Target, a YdhG-like domain-containing protein from Rhodobacterales: MSEGVSSFADTQPMPDLPDDIQTQVKKWPAPAQAHFTALRGIVHEVAQRAEIGGLTETLKWGQPSWLPTRPRIGSTLRCDWHETAPQRLSLYVHCQTTLAETMRTLYPGAFAYEGNRALHLALDAPLPEATIDHCALLTLTYHRKSA

Starting nanobody, numbered sequentially rather than by an antibody scheme: QVQLQESGGGLVQAGGSLRLSCAASGNISKIYLIGWYRQAPGKERELVASILYNGVTNYADSVKGRFTISRDNAKNTVYLQMNSLKPEDTAVYYCAASNNVWISNFGRDESEYDYWGQGTQVTVSS

This is the structural model for those sequences.
């Protein structure tokens, strides 16, 4: 698919998944890989719609992470699956932000929250995509106040 | 800038129905929240219903089960379907919108709204 072409209401083509992230995610069970793929699509769509000026995809401590490329735009969103909790996929936000507190207040039943940083998703249920869209938007724009 | 145009108000007998429309125009790409407020004579303006860009809705307790907010993205229009109307629903109804990405209170705080329509009168006779 060529760059710049989009369907109704869609965004530009999503970049290829970095090789190191692909290698790591391929180790996860198939349901976690499917959830990751859907999550990544939402994150990229949010980043483009919010016009954050670029999205950096890297591994942090072996965990896929998303951060606005430009400084002082937003905070990092991380994602992980771990064998000690095989039936869930976890999202993490920075514990020194108000993000987890805000999300818990807005969406108390959408995730299993842990502390000030973790949002846990069941792998045997569909992603709550509308909720994740808003949570990603809050995270990726955390330091950019509405003008 | 954003312009909001309400329509659909009028006079209706108790037990009847009306559908209000709020058409948004202008620089609407960053509208994250649209809400309906109402103000009856001598009373404070109050939230009736709100809808976020992601479809999440919120309602005042006094209208739950009777009113429904919905959005048609193709028309950039938000609707308020009002069923089982009561005389106490008589008010000027205002459409309001926010371009603030940080929507912390589901539109319950008037200060979160940046744009307001002119209002449309709903009168429910007994």
């Amino acid at each position: 698919m060529s760059e710049g072409v989009s369907s109704f209401a869609d965004t530009q083509p999503m970049p290829d998944l970095p090789d190191d992230i692909q290698t790591q995610v391929k180790k996860w069970p198939a349901p976690a890989q499917a959830h990751f793929t859907a999550l990544r699509g939402i994150v990229h769509e949010v980043a483009q719609r919010a016009e954050i000026g670029g999205l950096t995809e890297t591994l942090k401590w072996g965990q896929p992470s998303w951060l606005p490329t430009r400084p002082r735009i937003g905070s990092t969103l991380r994602c992980d699956w771990h064998e000690t909790a095989p039936q869930r996929l976890s999202l993490y936000v920075h514990c020194q932000t108000t993000l987890a507190e805000t999300m818990r207040t807005l969406y108390p039943g959408a995730f299993a929250y842990e502390g000030n940083r973790a949002l846990h998703l069941a792998l045997d249920a569909p992603l709550p995509e509308a909720t994740i869209d808003h949570c990603a938007l809050l995270t990726l724009t955390y330091h950019r106040k509405s003008a | 800038q954003v312009q909001l145009q309400e329509s659909g108000g009028g006079l209706v007998q108790a037990g009847g129905s009306l559908r209000l429309s709020c058409a948004a125009s202008g620089n609407i790409s960053k509208i994250y929240l649209i809400g309906w407020y109402r103000q009856a004579p001598g009373k404070e303006r109050e939230l009736v219903a709100s809808i976020l860009y992601n479809g999440v809705t919120n309602y005042a307790d006094s209208v739950k089960g009777r009113f429904t907010i919905s959005r048609d993205n193709a028309k950039n229009t938000v609707y308020l379907q009002m069923n089982s109307l009561k005389p106490e629903d008589t008010a000027v109804y205002y459409c309001a919108a926010s371009n603030n990405v940080w929507i912390s209170n589901f539109g319950r705080d008037e200060s979160e709204y940046d744009y307001w329509g002119q209002g449309t009168q709903v009168t429910v006779s007994s």

All structures and effects of sequence changes described here were computed, not measured.

## Candidate 1: V101R

Carrying V101R, the nanobody was predicted to bind better than the starting design. V101, in CDR3, had rested against the target's L137. Arginine kept that contact, extended along L138 and T141, and hydrogen-bonded to the T141 side chain and the backbones of T141, R144 and S146. Its own backbone bonded to the target's H134.

Arginine's long aliphatic stem and polar tip probably suit this spot, where a hydrophobic helix face gives way to a loop. There were apparent costs: the binder's R101 and K30 both sat near the target's positive R144, and K30 lost its salt bridge to the target's E51 in this model. The candidate became the reference.

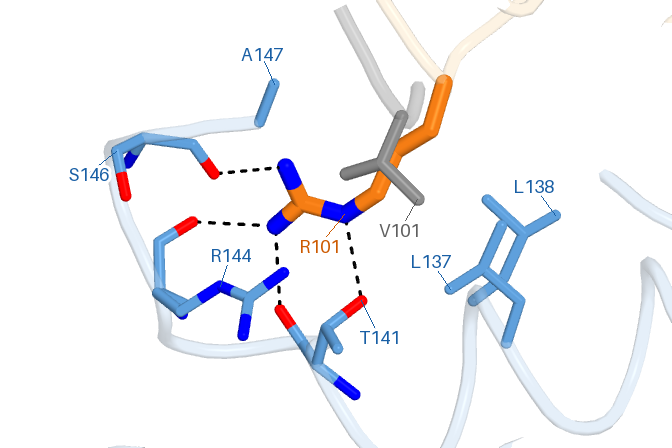
V101R, with the old side chain in gray, the new one in orange and target residues including L137, L138, T141, R144 and S146 in blue. Each close-up shows one of several predicted models, with close polar atoms joined by dashes; the text counts only contacts that most of the models share.

## Candidate 2: Y53I/I103V

Y53I/I103V was probably a far worse binder than the reference, going by the prediction. Y53, in CDR2, had hydrogen-bonded to the target's D133 and the backbone of H134 while lying against H134 and L137. I103, in CDR3, had only grazed the target's L106 and H134.

The variant could not be placed reliably, so its new contacts were unknown. Isoleucine lacks tyrosine's ring and hydroxyl, which made Y53I the likelier culprit, though this pair did not separate the two swaps. Neither was kept.

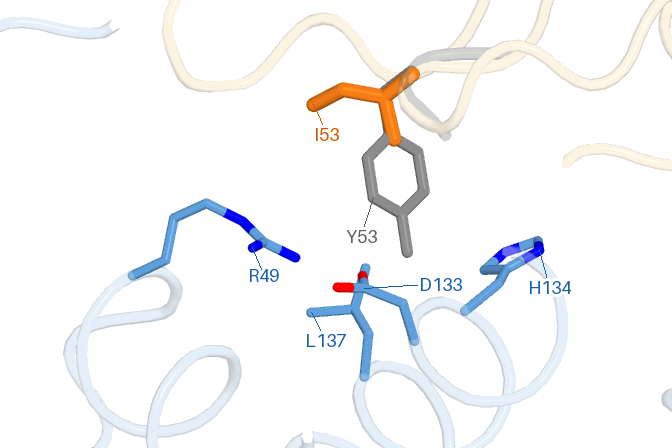
Y53I laid onto the reference pose, with target residues R49, D133, H134 and L137.

## Candidate 3: R101L/F106Y

With R101L/F106Y, affinity was expected to fall below that of the reference. Leucine at 101 merely brushed the target's L137, T141 and R144, and arginine's hydrogen bonds were gone. Further along CDR3, the binder's F106 had leaned on the target's L106. Tyrosine preserved that contact and added a hydrogen bond to the same residue's backbone.

Losing the arginine network plausibly outweighed one new bond, but F106Y was never tested alone. The reference stayed as it was.

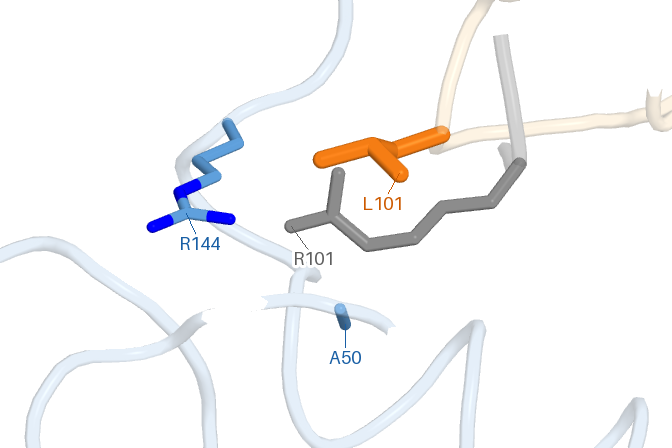
R101L, with the old binder laid onto the new pose, beside target residues A50 and R144.

## Candidate 4: Y53G

For Y53G against the reference, the computed verdict was much worse. Glycine removed the whole side chain that had bonded to the target's D133 and H134 and covered L137, and no trustworthy complex emerged. As a lone swap, it pointed to Y53 as an anchor, although glycine may also have loosened CDR2. It was discarded.

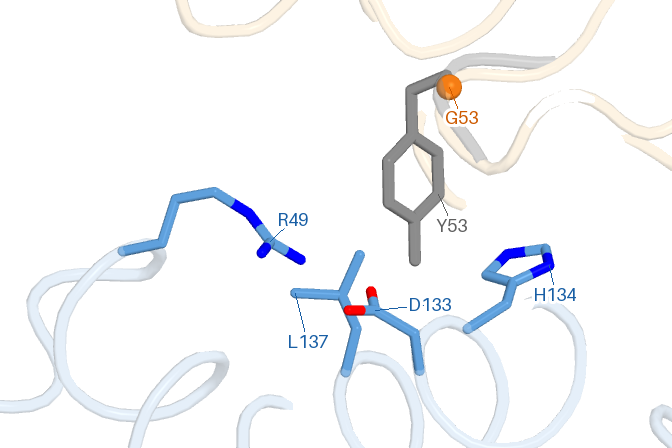
Y53G laid onto the reference pose, near target residues R49, D133, H134 and L137.

## Candidate 5: V56W

In the model, V56W appeared to leave the nanobody far worse at binding. V56, in CDR2, had made only glancing contact with the target's loop residue Y107. With tryptophan there, the binding mode was too uncertain to read contacts from. The bulky double ring may not have fitted the available space, but that was a guess. The reference kept valine.

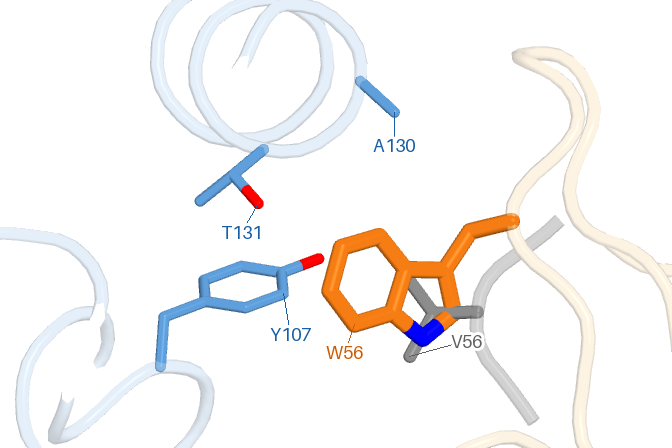
V56W with target residues Y107, A130 and T131.

## Candidate 6: V56F

Carrying V56F, the nanobody was predicted to bind better than the reference. Where valine had hardly reached the target's Y107, phenylalanine settled against both Y107 and A130.

A single aromatic ring seemed large enough to fill the gap and bury these surfaces. Together with the tryptophan result, this suggested a site with room for more than valine but firm limits on size or shape. V56F joined V101R in the reference.

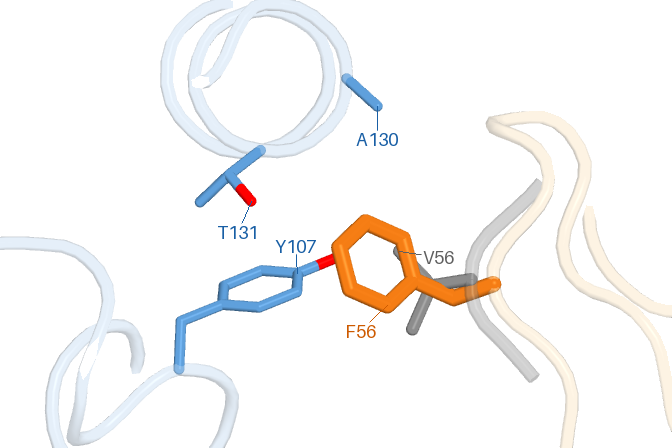
V56F with target residues Y107, A130 and T131.

## Candidate 7: I103V/S104L

I103V/S104L came out of the prediction as probably a better binder than the reference. Valine at 103 skimmed the target's L106 and H134, much as isoleucine had. Its CDR3 neighbor S104 had made no consistent contact, whereas leucine lightly touched the target's T102 and L106.

A little extra hydrophobic cover could have helped, but such faint contacts explained little, and this comparison could not divide the credit. Both swaps entered the reference.

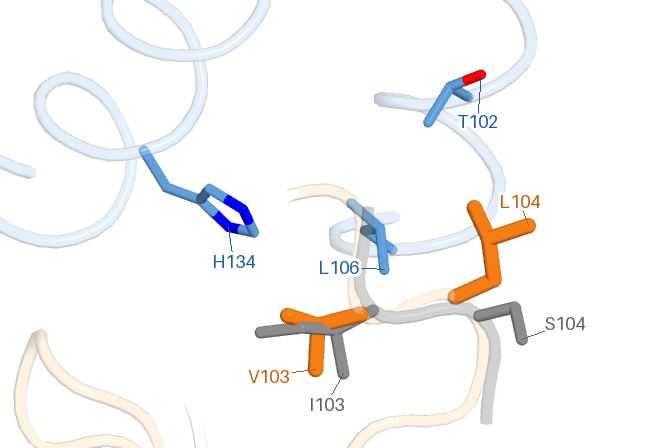
I103V/S104L with target residues T102, L106 and H134.

## Candidate 8: Y53P/L104E

With Y53P/L104E, affinity was expected to drop sharply from the reference, and the model found no dependable placement. Proline could not reproduce tyrosine's bonds to the target's D133 and H134, and it would constrain the CDR2 backbone. Glutamate put a charge where leucine had been near the target's T102 and hydrophobic L106.

Losing Y53 might have been enough, given the glycine result, so little could be concluded about L104E. Both were dropped.

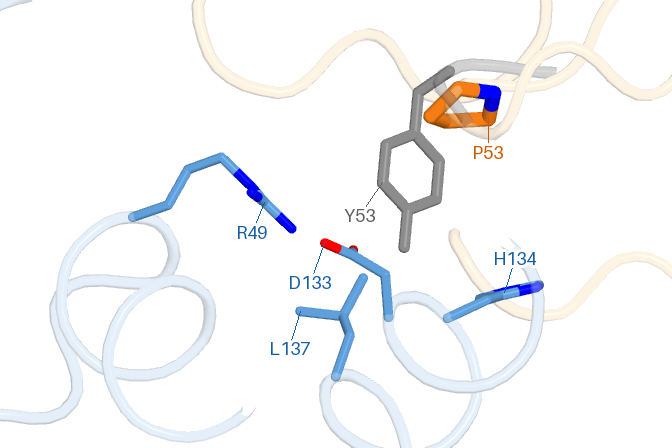
Y53P laid onto the reference pose, with target residues R49, D133, H134 and L137.

## Candidate 9: W102P

Set against the reference, W102P was computed to be far worse. The binder's W102, in CDR3, had spanned the target's L99, T102, L138 and Y142. Proline reached only L138, and the nanobody shifted on the target.

The binder's R101 gained contact with the target's S146, and a backbone hydrogen bond to H134 passed from R101 to V103. The binder's K30 moved away from the target's R144 and A147. These rearrangements apparently could not replace the broad surface of the indole, so tryptophan stayed.

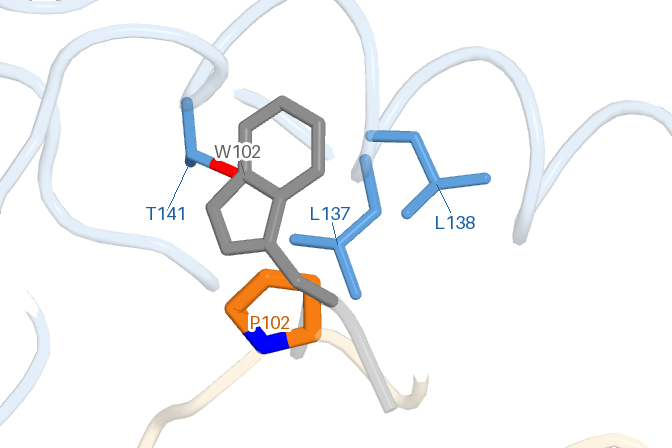
W102P, with the old binder laid onto the new pose, beside target residues L137, L138 and T141.

## Candidate 10: W102L

W102L appeared in the model to leave the nanobody much worse at binding than the reference. Leucine gave up the contacts with the target's L99, T102 and Y142 and only grazed L106, H134 and L138. The binder's F56 picked up the target's T131, but K30 lost A147 and R101 lost L138.

Hydrophobicity alone seemed insufficient. Both replacements at 102 were smaller than tryptophan, suggesting that this patch needed a large, flat side chain. The swap was not kept.

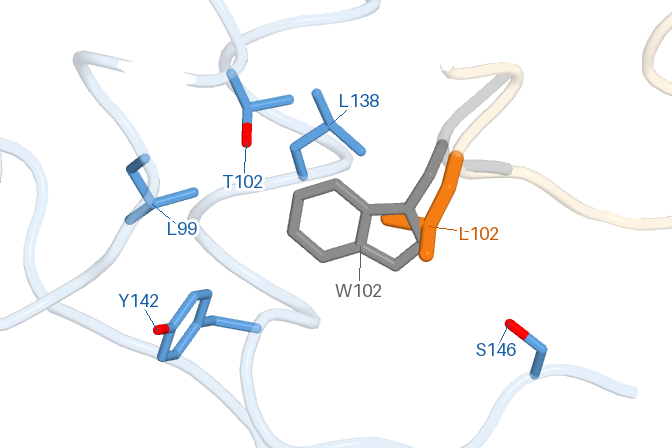
W102L with target residues L99, T102, L138, Y142 and S146.

## Candidate 11: R101D

Carrying R101D, the nanobody was predicted to bind far worse than the reference. Aspartate still touched the target's L137 and turned the like-charge encounter with R144 into a salt bridge. However, it lost arginine's hydrogen bonds and its contacts with L138 and T141. The binder's L52 gained the target's H134, while W102 lost T102 and K30 drew away from R144 and A147.

Complementary charge did not compensate. Across valine, leucine, aspartate and arginine, the best explanation was that reach and hydrogen bonding mattered most here. R101 remained.

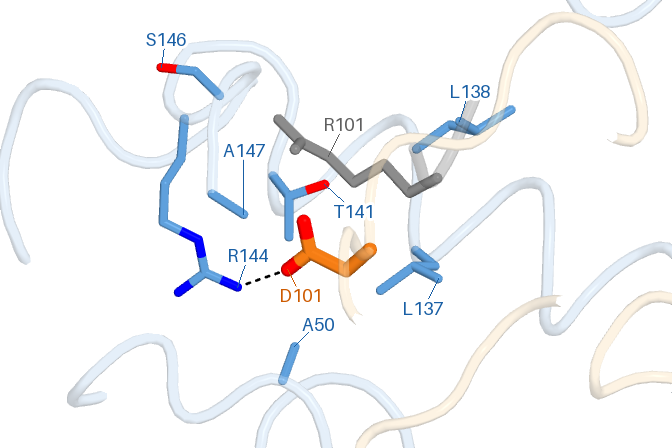
R101D with target residues including L137, L138, T141, R144 and S146.

## Candidate 12: Y53K

By prediction, Y53K was probably a far poorer binder than the reference. Lysine could in principle have paired with the target's D133, tyrosine's hydrogen-bond partner, but no credible complex was obtained. A flexible, charged chain was presumably a poor substitute for a ring lying against H134 and L137. The reference was unchanged.

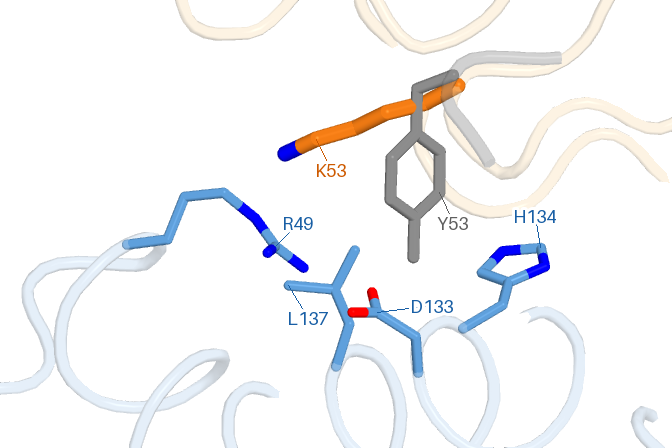
Y53K laid onto the reference pose, near target residues R49, D133, H134 and L137.

## Candidate 13: K30E/N54Y

With K30E/N54Y, affinity was expected to fall far below the reference. In the reference model, K30 in CDR1 again formed its salt bridge with the target's E51, and it touched A147 and lay near R144. N54, in CDR2, hydrogen-bonded to the target's Y107 and the backbone of A130 while nestling against A130.

The variant's placement was unreliable. Glutamate might have repelled E51, and tyrosine might have been too large for asparagine's niche. Either could have been responsible, and neither was kept.

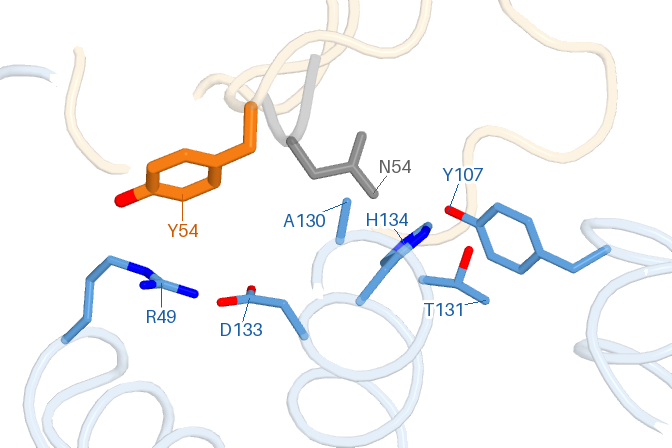
N54Y laid onto the reference pose, with target residues including Y107, A130, T131 and H134.

## Candidate 14: V103I

For V103I, the computed result was about equivalent to the reference. Valine had skimmed the target's L106 and H134, and the restored isoleucine sat more firmly against H134, without a clear benefit.

Since this reversed half of candidate 7 at no evident cost, S104L was probably the source of that earlier gain. The reference retained valine.

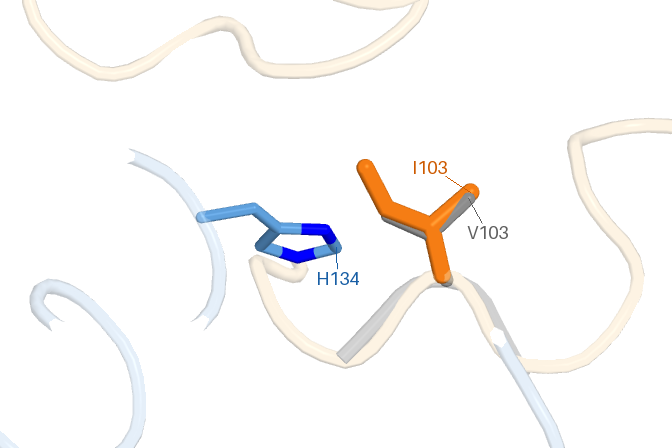
V103I with target residue H134.

## Candidate 15: Y53H

In the model, Y53H appeared to leave the nanobody far worse at binding than the reference, with no convincing arrangement on the target. Histidine is aromatic and can form hydrogen bonds, but it is shorter and more polar than tyrosine. It probably could not both reach the target's D133 and cover H134 and L137. Y53 stayed.

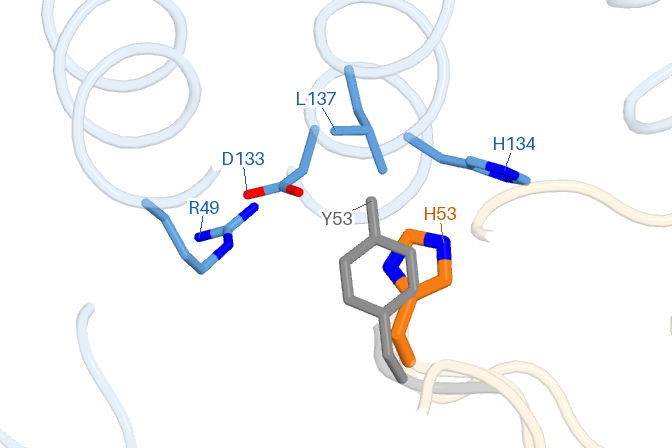
Y53H laid onto the reference pose, with target residues R49, D133, H134 and L137.

## The resulting design and what the target favors

The best design carried V56F/V101R/I103V/S104L. It had a confidently modelled interface and was predicted to bind far better than the starting nanobody.

Its sequence: QVQLQESGGGLVQAGGSLRLSCAASGNISKIYLIGWYRQAPGKERELVASILYNGFTNYADSVKGRFTISRDNAKNTVYLQMNSLKPEDTAVYYCAASNNRWVLNFGRDESEYDYWGQGTQVTVSS

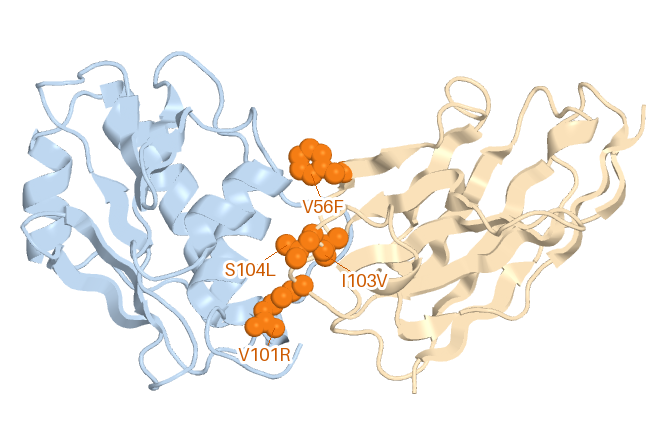
The whole final complex, with the target in pale blue, the binder in pale orange and side chains that differ from the start as orange spheres.

The predictions favored three main anchors on the binder. Tyrosine at 53 combined hydrogen bonds and ring contact around the target's D133, H134 and L137. Tryptophan at 102 covered the target's L99, T102, L138 and Y142. Arginine at 101 ran along the target's L137, L138 and T141 and bonded to the backbone of the following loop.

Around these, the predictions favored phenylalanine at binder position 56, against the target's Y107 and A130, and probably leucine at 104, while 103 accepted valine or isoleucine. The binder's K30, Y32, N54 and F106 supplied supporting contacts, though none was tested alone.

The computed results argued against replacing Y53, shrinking W102, putting tryptophan at 56, or trading R101 for a short acid to pair with the target's R144. Side-chain size and reach seemed to count for more than simple charge matching.